Design review of a nanobody against terminase

Target, terminase: MAGFLEYPEFDWERPLVVQKKYVKSRDDLRIKLIRILQERKKYEEPFKDLVEQYISLWETSQLLRQDIKLNGIRIDGKKNDSVSLQVNVNKQMMVMLEKLGIEAKELKSEDGEDI

Starting nanobody, numbered sequentially rather than by an antibody scheme: QWQLVESGGGLVQAGGSLRLSCTASGFTSIINFLGWYRQTAGNEREWVALIAPVGVADYADSVKGRFTISRDNAKNTVYLQMNSLKPEDTAVYYCTARAFPRASGSIERYWGQGTPVTVSS

Predicted starting complex, target first:
Amino acid sequence: MAGFLEYPEFDWERPLVVQKKYVKSRDDLRIKLIRILQERKKYEEPFKDLVEQYISLWETSQLLRQDIKLNGIRIDGKKNDSVSLQVNVNKQMMVMLEKLGIEAKELKSEDGEDI
Amino acid sequence: QWQLVESGGGLVQAGGSLRLSCTASGFTSIINFLGWYRQTAGNEREWVALIAPVGVADYADSVKGRFTISRDNAKNTVYLQMNSLKPEDTAVYYCTARAFPRASGSIERYWGQGTPVTVSS
Repeated sequence: MAGFLEYPEFDWERPLVVQKKYVKSRDDLRIKLIRILQERKKYEEPFKDLVEQYISLWETSQLLRQDIKLNGIRIDGKKNDSVSLQVNVNKQMMVMLEKLGIEAKELKSEDGEDI
Repeated sequence: QWQLVESGGGLVQAGGSLRLSCTASGFTSIINFLGWYRQTAGNEREWVALIAPVGVADYADSVKGRFTISRDNAKNTVYLQMNSLKPEDTAVYYCTARAFPRASGSIERYWGQGTPVTVSS
């Protein structure tokens, strides 16, 4: 039981972009990335573009979570194709952090949530 | 009401190329994912490719490196560029959309009518 991480739960039955909790989470993540880069004097192109690409990947990940929660990991006995895309998106998010020079642990908030 | 209209199917020799298109219209919210499935007679539909709004895509192993999915969000159109076609790619190709969860009372996914592709040896 120890070691499980709790993540914020959105209302998975409604569009995410209309939810204040979702918009706040996205904006907080963007601000955190920008702050890290500013402290390192790197917040300029091409890193500005890389931040927005990471945010886009994060939003895609949430849409995939929504699909999997509503439709399950299997549909009619077959793997939900969103599961495969989720793996790809997660890999791309890690590549983007590497390009930014940011380790995943640096994105943990003061309240200990993974982003 | 919503529509998914496919085009671009046809007959092509092995090694050839085709480009499929599918235009979505009449959806009242953002289309989350667009994609392609294919089906041969007597078999279940097989996933081919899926693409997110920001252009992140994935493919079935059988088509990786030969097929490329893309989308034009301004036109609500998804494309499937199919290169190095094989006879095994012969199928009816279906466009699919996942617009929003249950907003219309629909369960999950929307399907086009299909566009046939025949790859001759």

All structures and binding effects described here are computed predictions, not measurements.

Trial 1 makes V56P in the binder's CDR2 and ranks worse than the starting design, which remains the running best. The valine lies against target L57 and V89, while the variant cannot be placed reliably. Proline may distort the backbone at this hydrophobic contact.

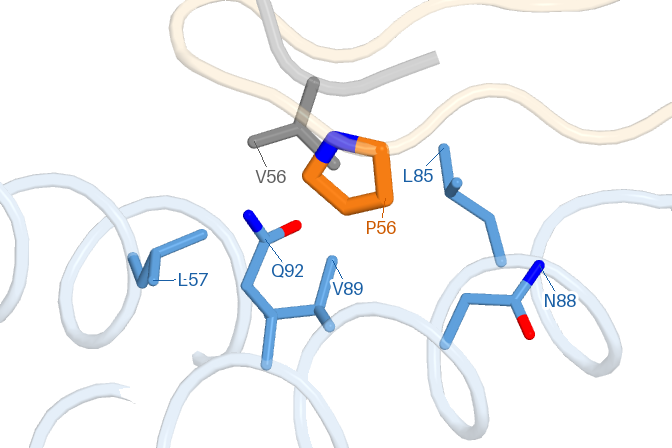
V56P near target L57 and V89, with the old side chain gray, the new one orange and target residues blue. Dashes in these pictures mark polar contacts in a single prediction; the text counts only contacts that most of the models share.

Trial 2 pairs R98Y with E108D in CDR3 and ranks far worse. Binder R98 forms salt bridges with target D67 and D81 and a hydrogen bond to S82, whereas binder E108 has no steady contact. The variant has no dependable pose. Losing the positive charge is the likelier cause, though the edits are not separated.

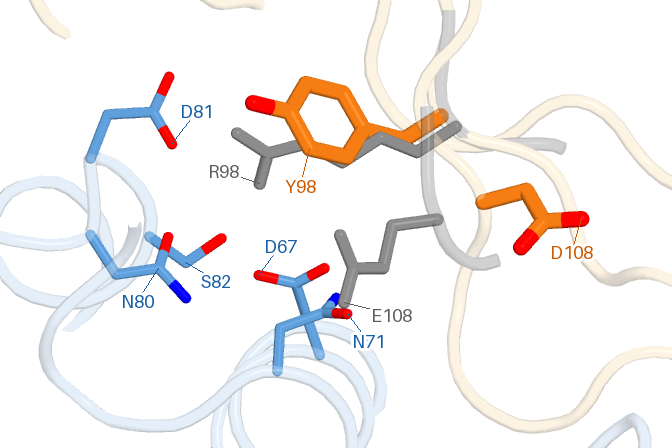
R98Y and E108D overlaid on the earlier pose, with target D67, D81 and S82.

Trial 3, F33L in CDR1 with I107M in CDR3, gives a poorer predicted binder. Binder F33 rests on target L63, L64 and L85, and binder I107 only grazes target N71. The new pose is uncertain. Leucine may cover the hydrophobic patch less well than the ring, but either edit could be responsible.

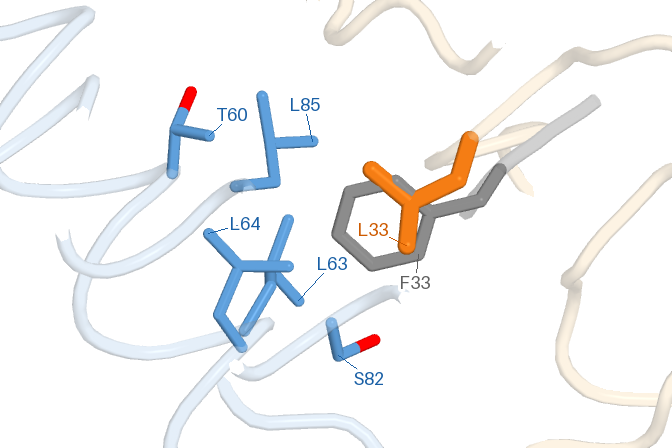
F33L among target L63, L64 and L85.

Trial 4 introduces A52Q in CDR2 and ranks far worse. The alanine just reaches target T60, and no reliable complex emerges with glutamine. There may be room here for only a small side chain.

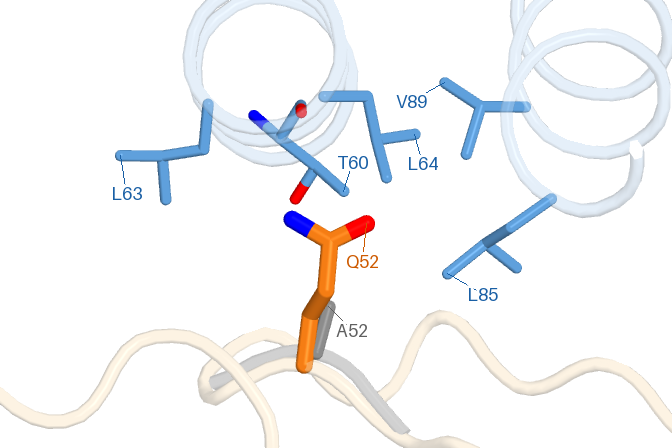
A52Q overlaid on the earlier pose, near target T60, L64 and L85.

Trial 5, R98K, ranks better and becomes the running best. Lysine keeps the bonds to target D67, D81 and S82 and adds a hydrogen bond to N80, so its compact charged tip may fit this acidic site better. Elsewhere, binder F100 meets target L70, and binder G105 and I107 gain backbone hydrogen bonds with target E13 and N71, while binder W47 and P101 lose some packing.

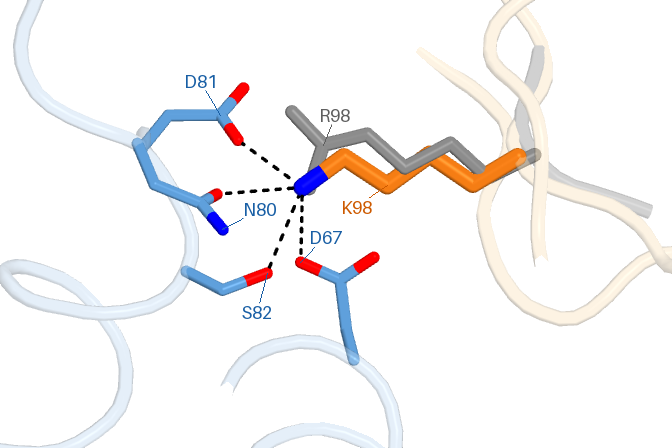
R98K with target D67, N80, D81 and S82.

Trial 6 tries I107F, which ranks about the same and is not kept. Isoleucine touches target Q66, D67 and L70 and bonds through its backbone to N71, whereas phenylalanine touches only D67. Gains in the binder's framework contacts may offset this and losses in CDR2.

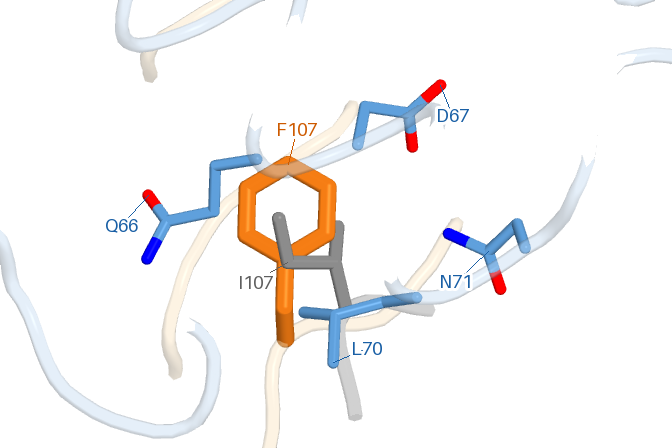
I107F beside target Q66, D67, L70 and N71.

Trial 7 combines N32Q and F33Y in CDR1, producing a far poorer predicted binder. Beforehand, binder N32 hydrogen-bonds to target Q66 and binder F33 covers the target's leucine patch. Afterwards, the placement is unreliable. A hydroxyl among leucines could be costly, as could the longer amide.

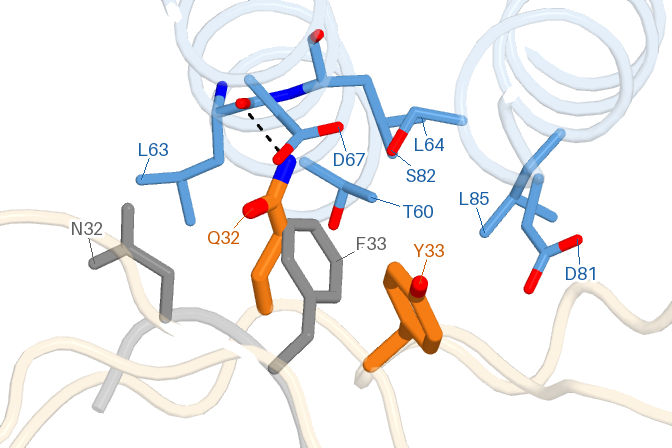
N32Q and F33Y with target L63, L64, D67 and L85.

With D58V in CDR2, trial 8 ranks worse. Aspartate contacts target L85 and N88 and hydrogen-bonds to the latter, while valine retains only L85. The lost polar contact plausibly outweighs new packing between binder W47 and target L85.

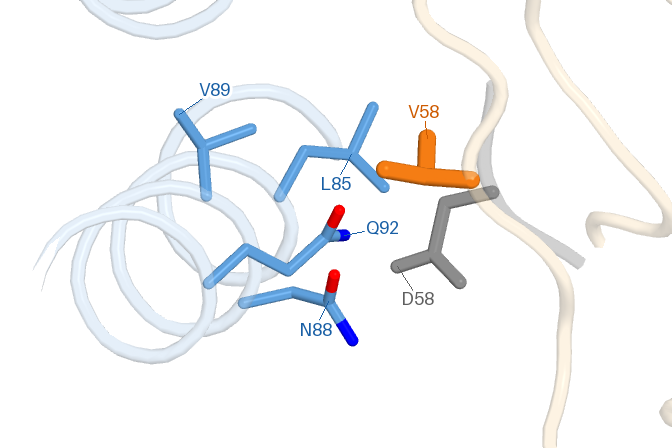
D58V near target L85 and N88.

Trial 9 makes F100Y and I107A in CDR3 and ranks far worse. Binder F100 spans target E13, R14, P15, Q66 and L70, and binder I107 lies along the target helix from Q66 to N71. The variant yields no trustworthy pose. The added hydroxyl, alanine's smaller surface or both may unsettle the loop.

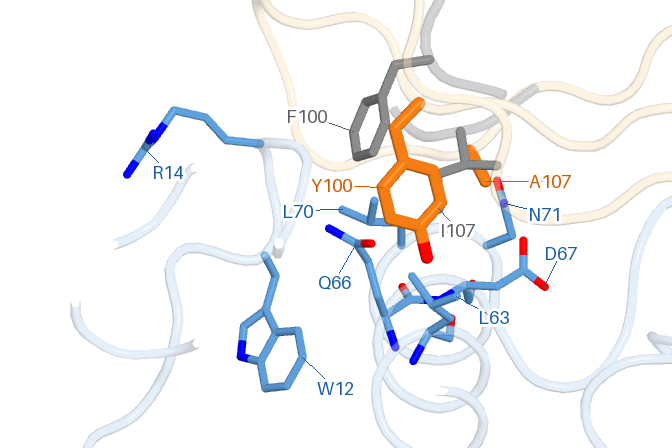
F100Y and I107A overlaid on the earlier pose, with target R14, Q66, L70 and N71.

Trial 10 brings R102L and G105R into CDR3 and gives a better predicted binder, the new running best. Binder R102 has no steady partner, but its leucine replacement meets target P15. At binder position 105, a backbone hydrogen bond with target E13 gives way to packing and a salt bridge. Both changes suit this target loop chemically, and neither can take sole credit.

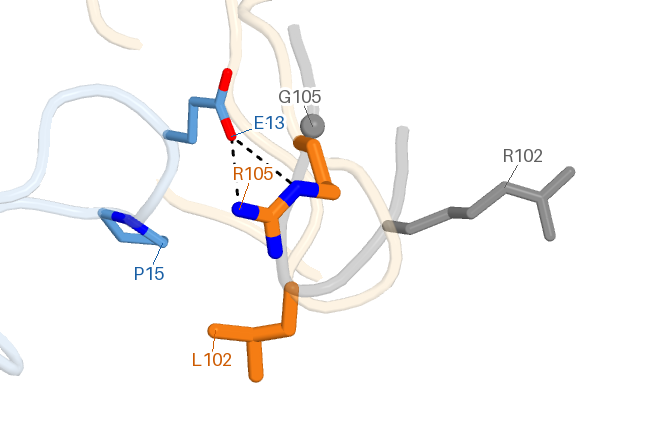
R102L and G105R with target E13 and P15.

Trial 11, L50V in CDR2, ranks worse. Both side chains touch target D81 and L85, but binder Y37 loses its hydrogen bond to target D81, and binder W47 leaves target S84. The shorter valine may shift how the neighbouring framework sits.

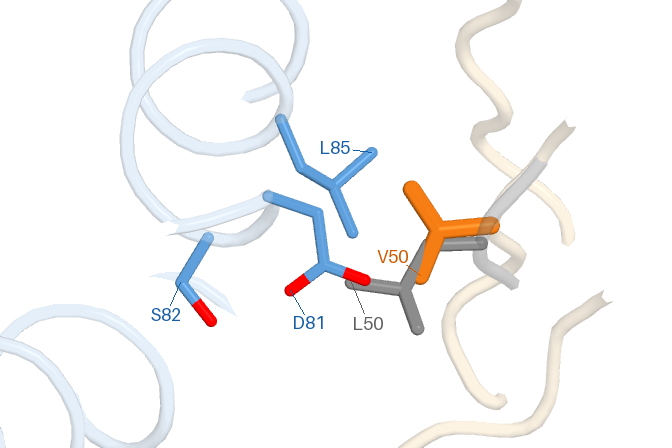
L50V beside target D81, S82 and L85.

Trial 12 joins F33M to D58M and ranks far worse. In the running best, F33 covers the target's leucine patch and D58 lies against target S84 and L85. The variant cannot be positioned with confidence. Flexible methionines may replace the flat ring or the short polar group poorly.

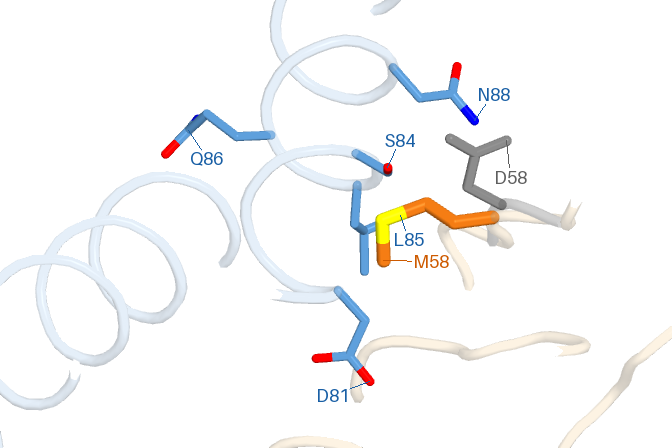
D58M overlaid on the earlier pose, near target S84, L85 and N88.

N32I and F100I together make trial 13 a poorer predicted binder. Binder position 32 adds target L64 to its contact with L63, but position 100 gives up its broad packing and only brushes target L63 and Q66. Binder F33 also slips off target L63. Either the missing ring or this rearrangement could account for the drop.

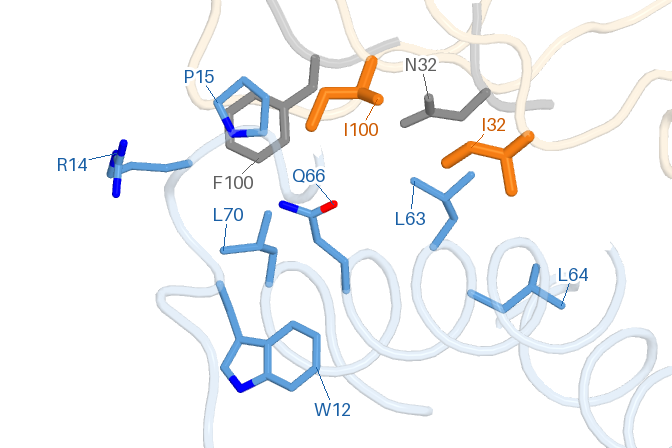
N32I and F100I with target P15, L63, L64, Q66 and L70.

Trial 14, I107T, ranks about level with the running best, which stays unchanged. Threonine keeps contact with target D67, loses Q66 and hydrogen-bonds to D67 and N71. Polar bonds seem to be an even trade for packing here.

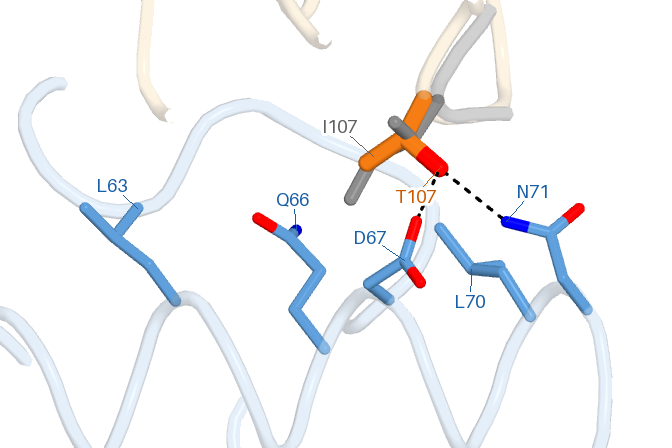
I107T beside target Q66, D67 and N71.

Trial 15 couples F100Y with S106D in CDR3 and ranks far worse. Tyrosine keeps target P15, reaches L63 and bonds to the L16 backbone, but loses E13, R14, Q66 and L70. Binder position 106 hardly meets the target with either side chain. The hydroxyl may redirect the ring, though the added negative charge near an acidic surface could also hurt.

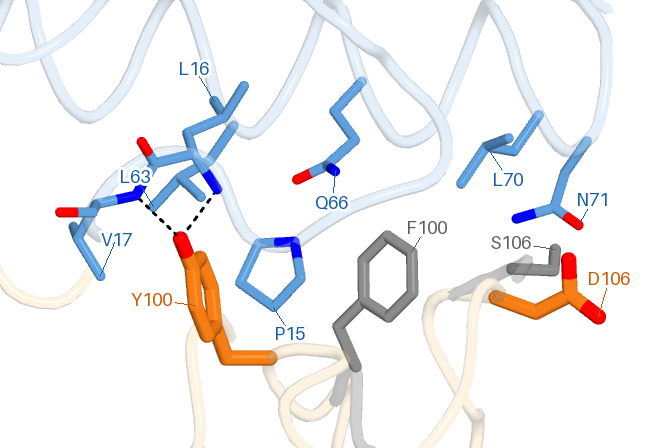
F100Y and S106D with target P15, L16, L63 and L70.

Trial 16 makes I30R in CDR1 and A99S in CDR3, ranks better and becomes the running best. Neither position has a steady target contact before or after. Binder I31, F33 and V56 gain contacts with target L63, T60 and N88 respectively, while binder F100 leaves target E13, R14 and P15. The effect may be indirect, and the contacts do not clearly explain it.

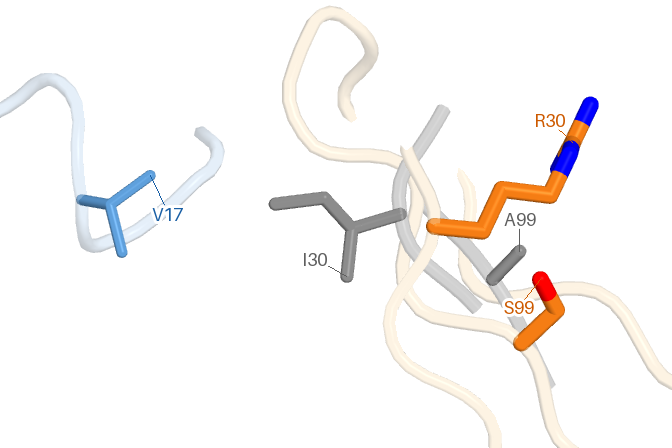
I30R and A99S with target V17.

Trial 17, N32V, gives a far poorer predicted binder. The asparagine has no steady contact at this stage, whereas valine reaches target L63 and L64, and binder R30 gains a salt bridge with target E59. However, binder I31 and F33 both lose target L63, and F33 also loses target T60. As with N32I, a hydrophobic side chain may compete with binder F33 for the patch.

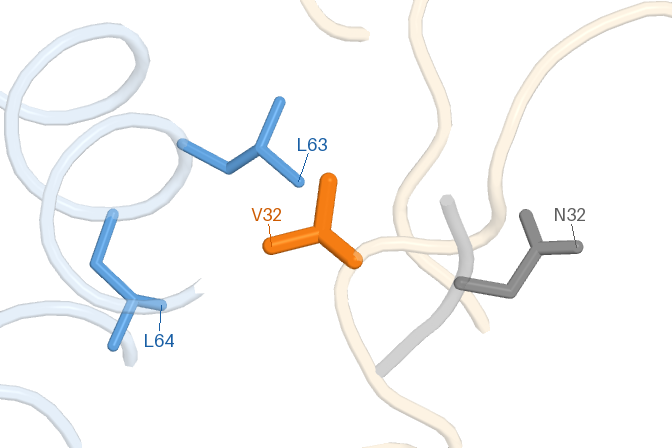
N32V near target L63 and L64, with the old binder laid onto the new pose.

The overall best is the design from trial 16, carrying I30R, R98K, A99S, R102L and G105R. It ranks far better than the start, and its interface is predicted with confidence.

Final sequence: QWQLVESGGGLVQAGGSLRLSCTASGFTSRINFLGWYRQTAGNEREWVALIAPVGVADYADSVKGRFTISRDNAKNTVYLQMNSLKPEDTAVYYCTAKSFPLASRSIERYWGQGTPVTVSS

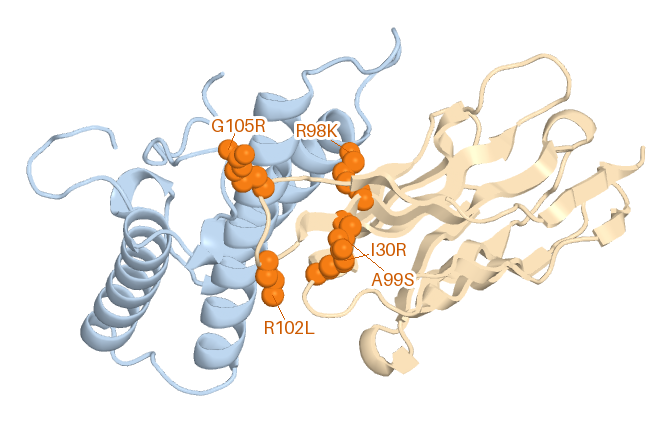
The whole final complex, with the target pale blue, the binder pale orange and side chains that differ from the start as orange spheres.

Against this target, the predictions favor a positive charge between target D67 and D81, next to a hydrophobic cover for target L63, L64 and L85. Lysine at binder position 98 supplies the charge best among the residues tried, and is the only improvement isolated to one edit. Binder F33 supplies the cover, supported by I31 and L50. Binder Y37 and R109 also engage target D81, and binder E44 and R45 hold target K78, though none of these four is tested.

Around that core, the favored binder has leucine at 50, a small residue at 52, valine at 56 and a hydrogen-bonding aspartate at 58. In CDR3 it keeps phenylalanine at 100 and takes L102 and R105 as a pair, although only R105 retains a steady contact, with target E13, in the final model. Binder position 107 is more tolerant, accepting phenylalanine or threonine with little change.

The predictions argue against proline at binder position 56, glutamine at 52, and valine at 32, 50 or 58. Every variant that replaces binder F33 or F100, or removes the charge at 98, also ranks lower, though always alongside another edit. New contacts alone are a poor guide, especially when they displace existing packing on the target's leucine patch.